User: Which surface of the target does this nanobody cover? The target is a CerR family C-terminal domain-containing protein from Enterobacterales.

Target sequence: REPLAPTEAYPLIHRQVIAPMHERLCRLLSAATGIDEHATRLVLHTHALIGEVLSFRVARETIRRQAGWQEIGESEAAQIAAVLSEHIEILVIGLRQRHGA

Starting nanobody: QVQLVESGGGLVQPGGSLRLSCAASGITIDFYIMGWYRQAPGKQRELVARSLSDRVIDYADSVKGRFTISRDNDKSTVYLQMNSLKPEDTAVYYCNIDGLDFAELEPVDSWGQGTQVTVSS

Predicted structure:
Amino acid sequence: REPLAPTEAYPLIHRQVIAPMHERLCRLLSAATGIDEHATRLVLHTHALIGEVLSFRVARETIRRQAGWQEIGESEAAQIAAVLSEHIEILVIGLRQRHGA
Amino acid sequence: QVQLVESGGGLVQPGGSLRLSCAASGITIDFYIMGWYRQAPGKQRELVARSLSDRVIDYADSVKGRFTISRDNDKSTVYLQMNSLKPEDTAVYYCNIDGLDFAELEPVDSWGQGTQVTVSS
Repeated sequence: REPLAPTEAYPLIHRQVIAPMHERLCRLLSAATGIDEHATRLVLHTHALIGEVLSFRVARETIRRQAGWQEIGESEAAQIAAVLSEHIEILVIGLRQRHGA
Repeated sequence: QVQLVESGGGLVQPGGSLRLSCAASGITIDFYIMGWYRQAPGKQRELVARSLSDRVIDYADSVKGRFTISRDNDKSTVYLQMNSLKPEDTAVYYCNIDGLDFAELEPVDSWGQGTQVTVSS
């Protein structure tokens, strides 16, 4: 796909990447916790998780230095994915306890 | 690219047991929600069991206590142990993988071809 001009790329990237991620994750958290997918609190939790995902892509040099890595290859990416998954698991368990208990 | 292959279905008498397997290729299942759904003729596909992790698992009320979902991440395989089967459990059972590919920033939502489970006397 041909690159778009910067001013044209922002809406397309947000619509094609960010919004689908947000919507999918919010529905998954809703299904896993029983909290309404439109509830502000759940939307904000989803936003925070998306922020973590984006941070690992935007601030790669910072992460590399803090983790002491020579590069971010498949092994390092798997460790990042494991942490993100752990955060989701902990959040769901905590929300179920506070919402469903 | 992601392919899910279900197996283990068949014909069984009421009260019997079956173990379904779903082998995933093209993906590691470690960080995805794995689920089993079923669809009886003329009905909508419904959730049977879903595993976010070993500690976060959901079951449909109709199968609680009889069915157990488990996963073997090293083999990229998810299982559904079905005990005390009833005629009402007759359906095509589908495996699903759901979640977000963090490396590509894309949703993942793929289904297997299904495996038939028939419970009849």

Reply: It covers a helical face with a hydrophobic middle, including the target's Met21, Leu28 and Leu84, bordered by the charged Arg24, Arg57, Glu89 and Arg96. Numbering is sequential along each chain, with no antibody scheme. All structures and binding effects here are computed, not measured in a laboratory.

User: If we swap arginine 50 to lysine and leucine 105 to asparagine, do we lose affinity?

Reply: No, predicted affinity is kept. In CDR2, Lys50 hydrogen-bonds to the backbone of target Ala31, which Arg50 only grazes. In CDR3, Asn105 stays against target Met21 and trades packing with Arg57 for a hydrogen bond. With no net gain, the starting design stays.

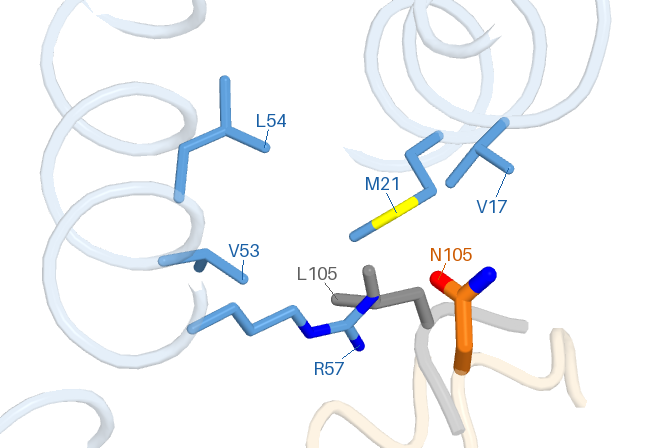
Leucine 105 to asparagine near target Met21 and Arg57, with the old side chain gray, the new one orange and target residues blue. The close-ups each come from a single predicted structure, whose polar contacts are dashed; a bond that most other predictions lack is treated as absent in the text.

User: Explain how serine 53 to lysine changes binding.

Reply: It erodes predicted binding. Ser53 in CDR2 hydrogen-bonds to target Glu89, and the variant cannot be placed reliably. Lysine complements the charge but may be too long for this close contact.

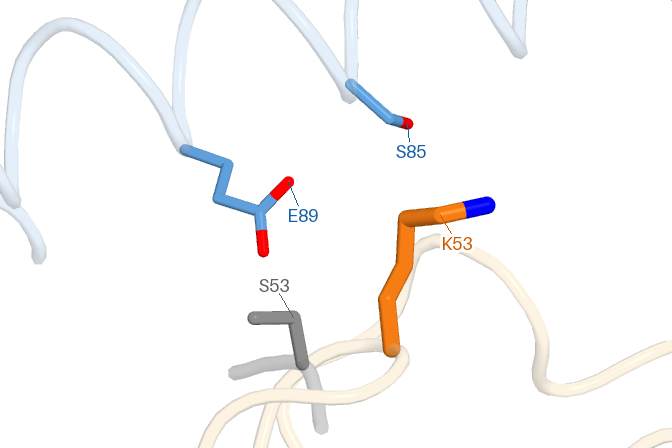
Serine 53 to lysine, overlaid on the earlier pose, beside target Ser85 and Glu89.

User: Predict the effect of phenylalanine 102 to tyrosine on complex formation.

Reply: It is predicted to be disfavoured, with no dependable binding arrangement. Phe102 in CDR3 rests against target Val53, Ala81 and Leu84, a nonpolar patch where an added hydroxyl probably lacks a partner.

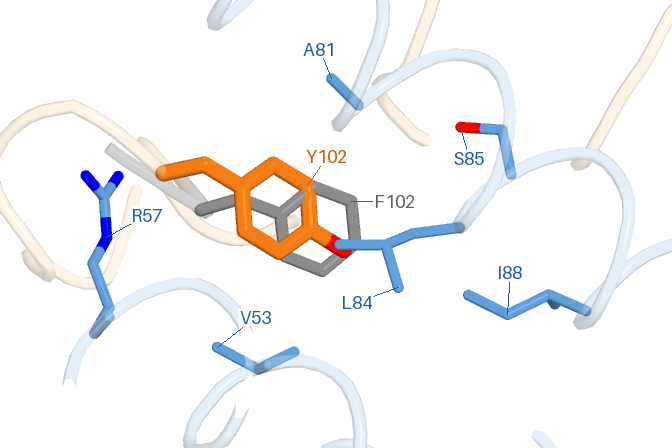
Phenylalanine 102 to tyrosine among target Val53, Ala81 and Leu84.

User: Could leucine 52 to phenylalanine, together with phenylalanine 102 to tyrosine, give a tighter hold?

Reply: No, a looser hold is predicted, and placement is again uncertain. Leu52 in CDR2 touches target Val92. Since Tyr102 does worse by itself, this says little about a ring at 52.

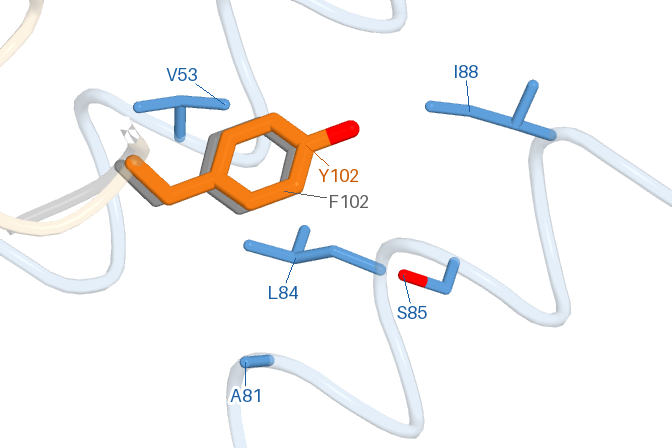
Phenylalanine 102 to tyrosine near target Val53, Leu84 and Ile88.

User: Do we lose affinity with phenylalanine 31 to tyrosine and glycine 99 to alanine?

Reply: Yes, predicted affinity falls, and no clear docking emerges. Phe31 in CDR1 lies against target Ala81, Ala82 and Ser85, while Gly99 in CDR3 skims target Arg24 and Leu28. Either the hydroxyl or the added methyl could be hard to accommodate.

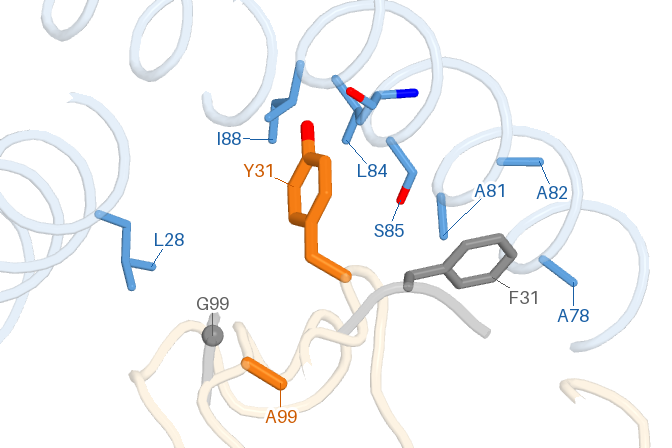
Phenylalanine 31 to tyrosine and glycine 99 to alanine, overlaid on the earlier pose, near target Leu28, Ala81 and Ser85.

User: How does proline 107 to phenylalanine change binding?

Reply: It boosts predicted binding. Pro107 in CDR3 touches only target Arg24, whereas the ring also reaches Met21, Leu25 and Leu28. Covering that hydrophobic surface appears to outweigh losing the binder's Leu105 contact with Met21 and its Val108 backbone bond to Arg24. This becomes the best design so far.

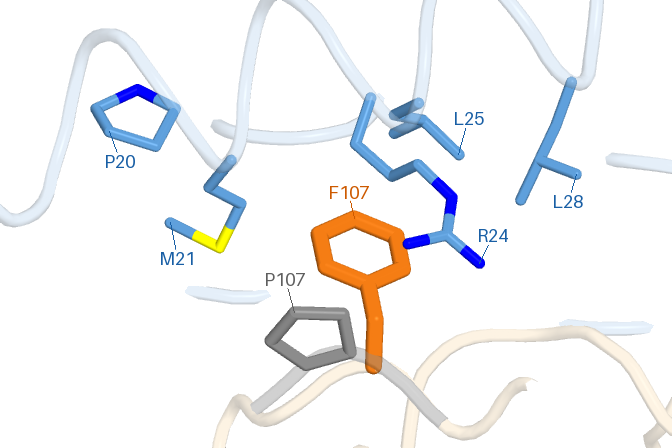
Proline 107 to phenylalanine beside target Met21, Arg24, Leu25 and Leu28.

User: What do phenylalanine 102 to valine and alanine 103 to leucine do to complex formation?

Reply: It is predicted to be favoured. Val102 keeps target Ala81 and Leu84 but gives up Val53 and a backbone bond to Arg57. Leu103 retains its own backbone bond to Arg57 and adds packing with target Ala77, Ile80 and Ala81. In CDR1, Phe31 moves to target Leu28 and Ile88, and Asp30 gains a backbone bond to target Ser85. Spreading nonpolar bulk along the loop may fit better, though neither swap can be credited alone. Both carry forward.

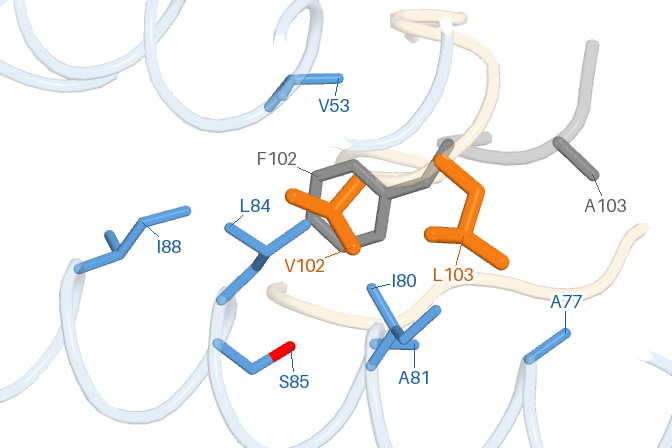
Phenylalanine 102 to valine and alanine 103 to leucine near target Ala77, Ile80, Ala81 and Leu84.

User: Could serine 53 to valine and leucine 100 to phenylalanine tighten the hold?

Reply: No, the modelled hold is much looser than in the best design so far. Valine cannot make serine's hydrogen bond to target Glu89, and residue 100 in CDR3 leaves target Leu28 for Leu25. The binder's Val56 also loses target Ile93 and Arg96. Either swap could be responsible.

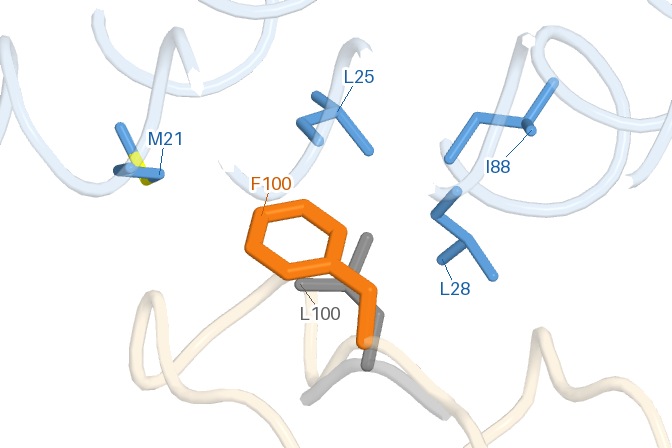
Leucine 100 to phenylalanine near target Leu25 and Leu28.

User: If we swap valine 56 to tyrosine, do we lose affinity?

Reply: Yes, computed affinity falls. Both side chains lie against target Ile93 and Arg96, but the binder's Ser53 loses its hydrogen bond to target Glu89. The larger ring may unsettle CDR2.

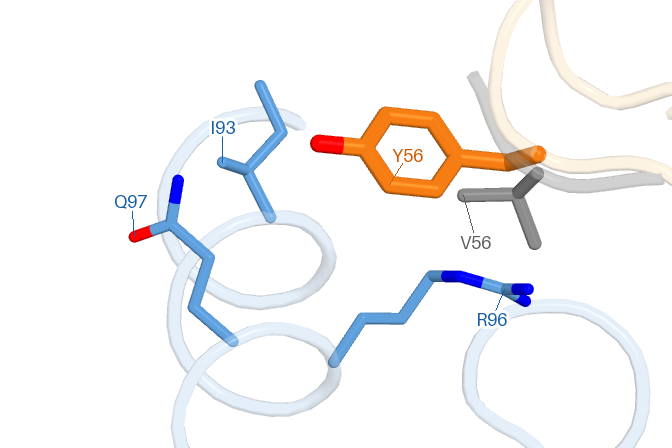
Valine 56 to tyrosine, with the old binder overlaid on the new pose, beside target Ile93, Arg96 and Gln97.

User: Explain how phenylalanine 107 to glutamate changes binding.

Reply: It erodes predicted binding severely, leaving no trustworthy placement. Phe107 sits against target Arg24 and Leu25. Glutamate might seem a match for arginine, but this site apparently needs nonpolar cover more than charge.

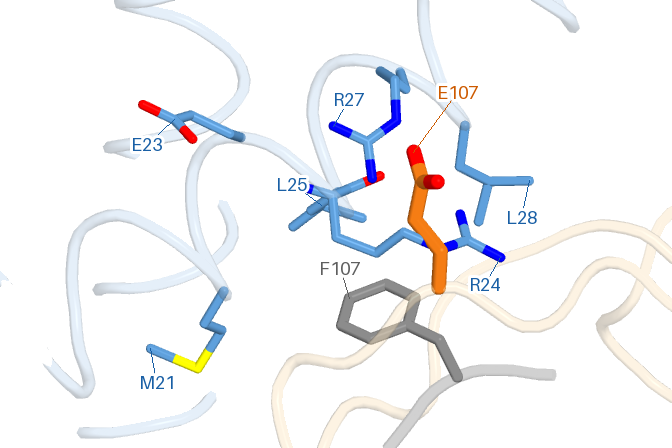
Phenylalanine 107 to glutamate, overlaid on the earlier pose, near target Arg24, Leu25 and Arg27.

User: Predict the effect of aspartate 109 to asparagine on complex formation.

Reply: It is predicted to be disfavoured. Both side chains only brush target Arg24 at this stage, so direct contacts explain little. Removing a nearby negative charge may matter. The binder's Phe31 also leaves target Leu28 and Ile88, and its Asp30 loses the bond to target Ser85.

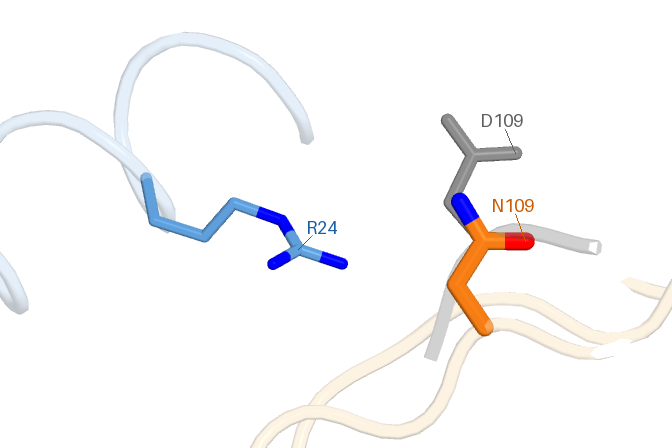
Aspartate 109 to asparagine beside target Arg24.

User: Could isoleucine 33 to phenylalanine and valine 102 to leucine give a tighter hold?

Reply: No, a looser one is expected. Phe33 in CDR1 keeps target Leu28 and Ala32 but loses Ala31. Leu102 keeps target Leu84 while shifting from Ala81 toward Ser85 and Ile88. The extra bulk seems to relocate contacts without improving the fit, but the swaps cannot be separated.

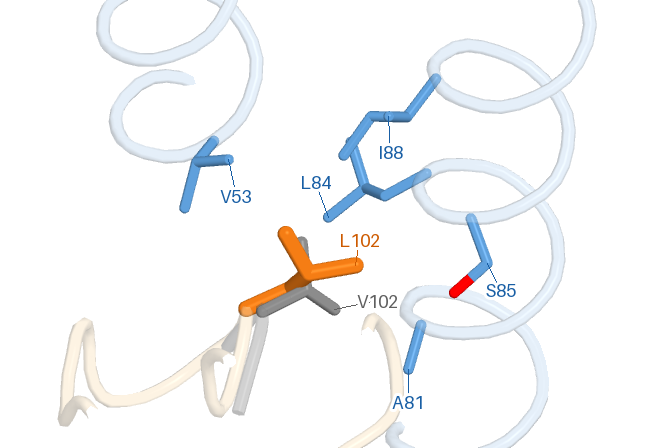
Valine 102 to leucine near target Ala81, Leu84, Ser85 and Ile88.

User: Do aspartate 98 to proline and leucine 105 to methionine cost affinity?

Reply: Yes, predicted affinity falls sharply, and the binder's position becomes uncertain. Asp98 in CDR3 forms a salt bridge with target Arg24 and touches Leu28, while Leu105 meets target Met21 and Val53. Proline removes the charge and constrains the backbone, though methionine may contribute too.

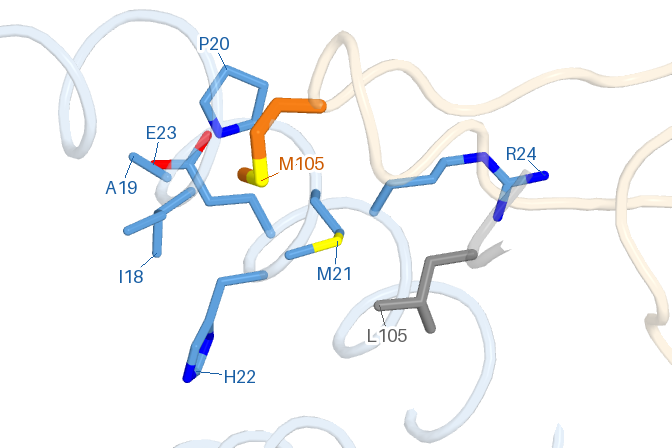
Leucine 105 to methionine, overlaid on the earlier pose, near target Pro20, Met21 and Arg24.

User: How does aspartate 98 to serine alone change binding?

Reply: It greatly erodes predicted binding. The salt bridge to target Arg24 disappears, serine scarcely reaches Leu28, and the binder shifts, with its Phe31 leaving target Leu28 and Ile88. A small polar group apparently cannot replace the carboxylate.

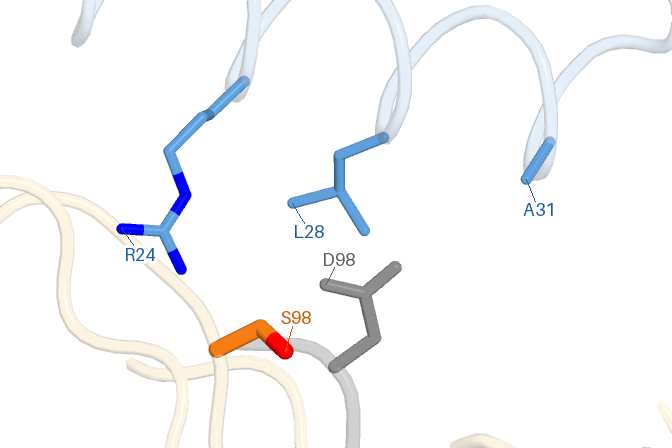
Aspartate 98 to serine near target Arg24, Leu28 and Ala31.

User: What do arginine 55 to serine and glycine 99 to arginine do to complex formation?

Reply: It is predicted to be strongly disfavoured, without a credible docking. Serine cannot make the salt bridge between Arg55 in CDR2 and target Glu89. Arginine at 99 adds bulk and positive charge where glycine skims target Arg24. Either could do the damage.

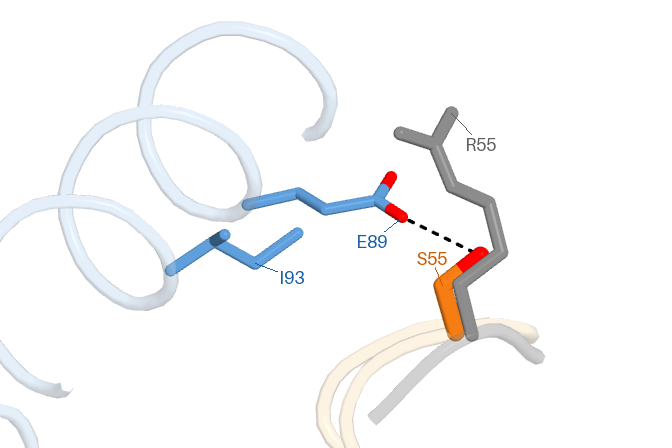
Arginine 55 to serine near target Glu89 and Ile93.

User: Could aspartate 30 to histidine and leucine 52 to alanine tighten the hold?

Reply: Yes, a tighter hold is predicted. His30 keeps the backbone bond to target Ser85 and adds packing against Ala81. Ala52 largely gives up leucine's contact with target Ala32, while the binder's Arg55 gains target Ile93 and its Val56 moves from Ile93 to Val92. The histidine contact or a resettled CDR2 could explain the gain. Both swaps join the best design so far.

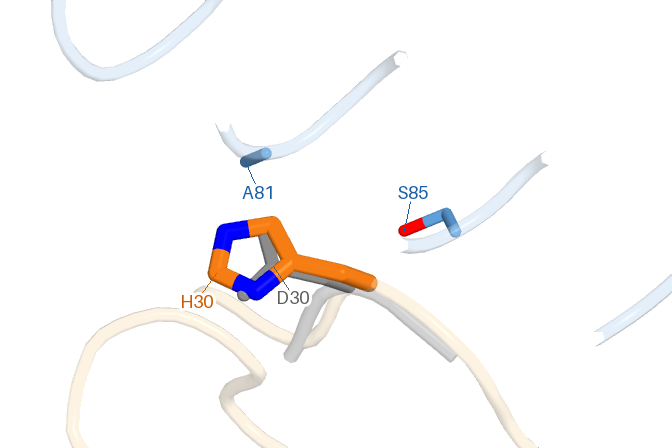
Aspartate 30 to histidine beside target Ala81 and Ser85.

User: If we swap serine 53 to valine and valine 56 to tyrosine, do we lose affinity?

Reply: Yes, modelled affinity falls. Tyr56 keeps target Arg96, trades Val92 for Ile93 and hydrogen-bonds to Gln97. However, valine at 53 touches target Glu89 without bonding to it, and the binder's Arg50 loses its bond to the backbone of target Ala31. The new contacts seem not to compensate.

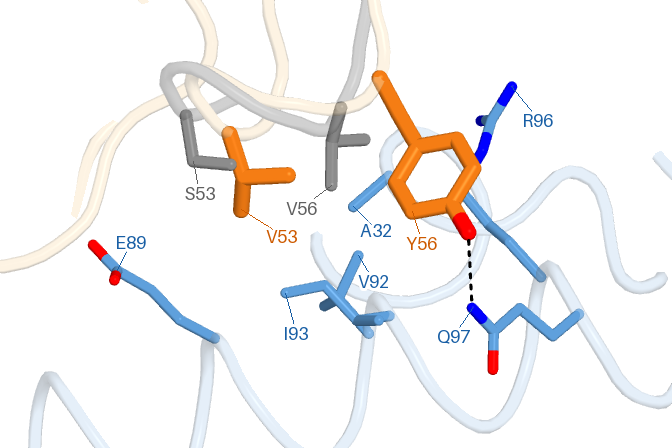
Valine 56 to tyrosine and serine 53 to valine near target Glu89, Ile93, Arg96 and Gln97.

User: Explain how aspartate 98 to glycine changes binding.

Reply: It erodes predicted binding heavily. The salt bridge to target Arg24 goes, and both residue 98 and the binder's Leu100 lose their packing against target Leu28. A new salt bridge from the binder's Glu104 to target Arg57 does not rescue it, suggesting again that Asp98 is an anchor.

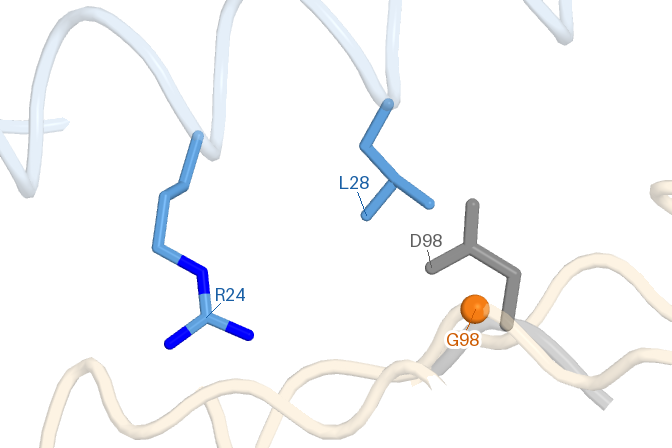
Aspartate 98 to glycine near target Arg24 and Leu28.

User: Predict the effect of valine 56 to tyrosine and valine 108 to threonine on complex formation.

Reply: It is predicted to be disfavoured. Tyr56 keeps target Arg96 but loses Val92, and residue 108 only grazes target Arg24 either way. The neighbouring Arg50, Ser53 and Arg55 of the binder each lose an interaction. That fits the earlier signs that tyrosine disturbs CDR2, although threonine's share is unknown.

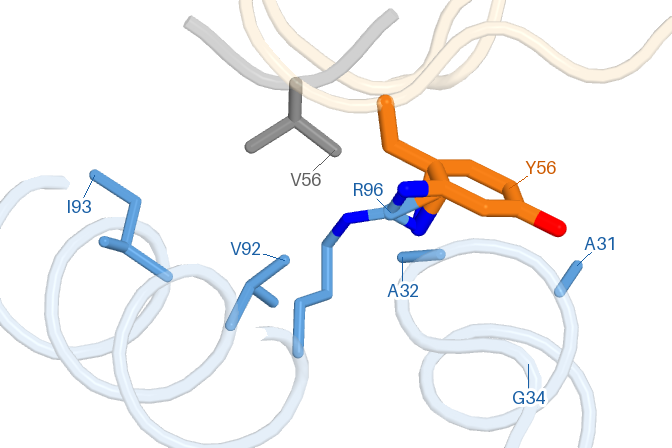
Valine 56 to tyrosine near target Val92, Ile93 and Arg96.

User: Which design is best overall?

Reply: The one combining aspartate 30 to histidine, leucine 52 to alanine, phenylalanine 102 to valine, alanine 103 to leucine and proline 107 to phenylalanine. It is predicted to bind far better than the start, with moderate confidence in the interface.

Final sequence: QVQLVESGGGLVQPGGSLRLSCAASGITIHFYIMGWYRQAPGKQRELVARSASDRVIDYADSVKGRFTISRDNDKSTVYLQMNSLKPEDTAVYYCNIDGLDVLELEFVDSWGQGTQVTVSS

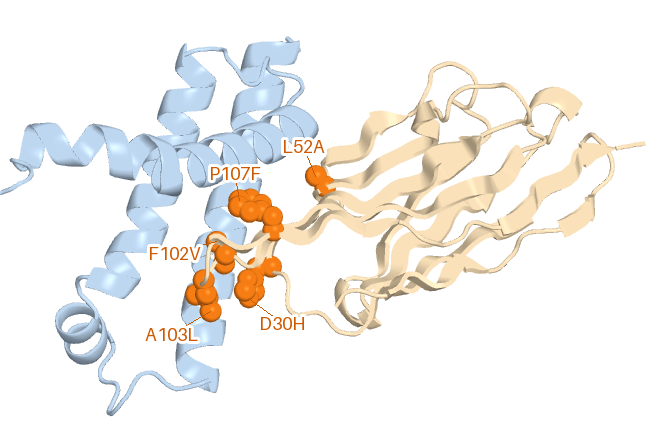
The final complex, with the target pale blue, the binder pale orange and side chains that differ from the start as orange spheres.

User: What does this target want from a binder?

Reply: The predictions favour nonpolar cover held in place by polar anchors. The clearest single-swap evidence supports an aromatic ring at binder position 107, against target Arg24 and Leu25, and aspartate at 98, paired with Arg24. Binder Phe31, Ile33 and Leu100 gather around target Leu28, while the aliphatic Val102 and Leu103 together cover the stretch from target Ala77 to Leu84. His30 and Ala52 are favoured as a pair.

In CDR2, the predictions favour a small hydrogen-bonding serine at 53 for target Glu89 and a compact valine at 56, with Asp58 remaining paired with target Arg96. They argue against removing the negative charge at 98 or 109, placing glutamate at 107 or lysine at 53, and using tyrosine at 56 or 102.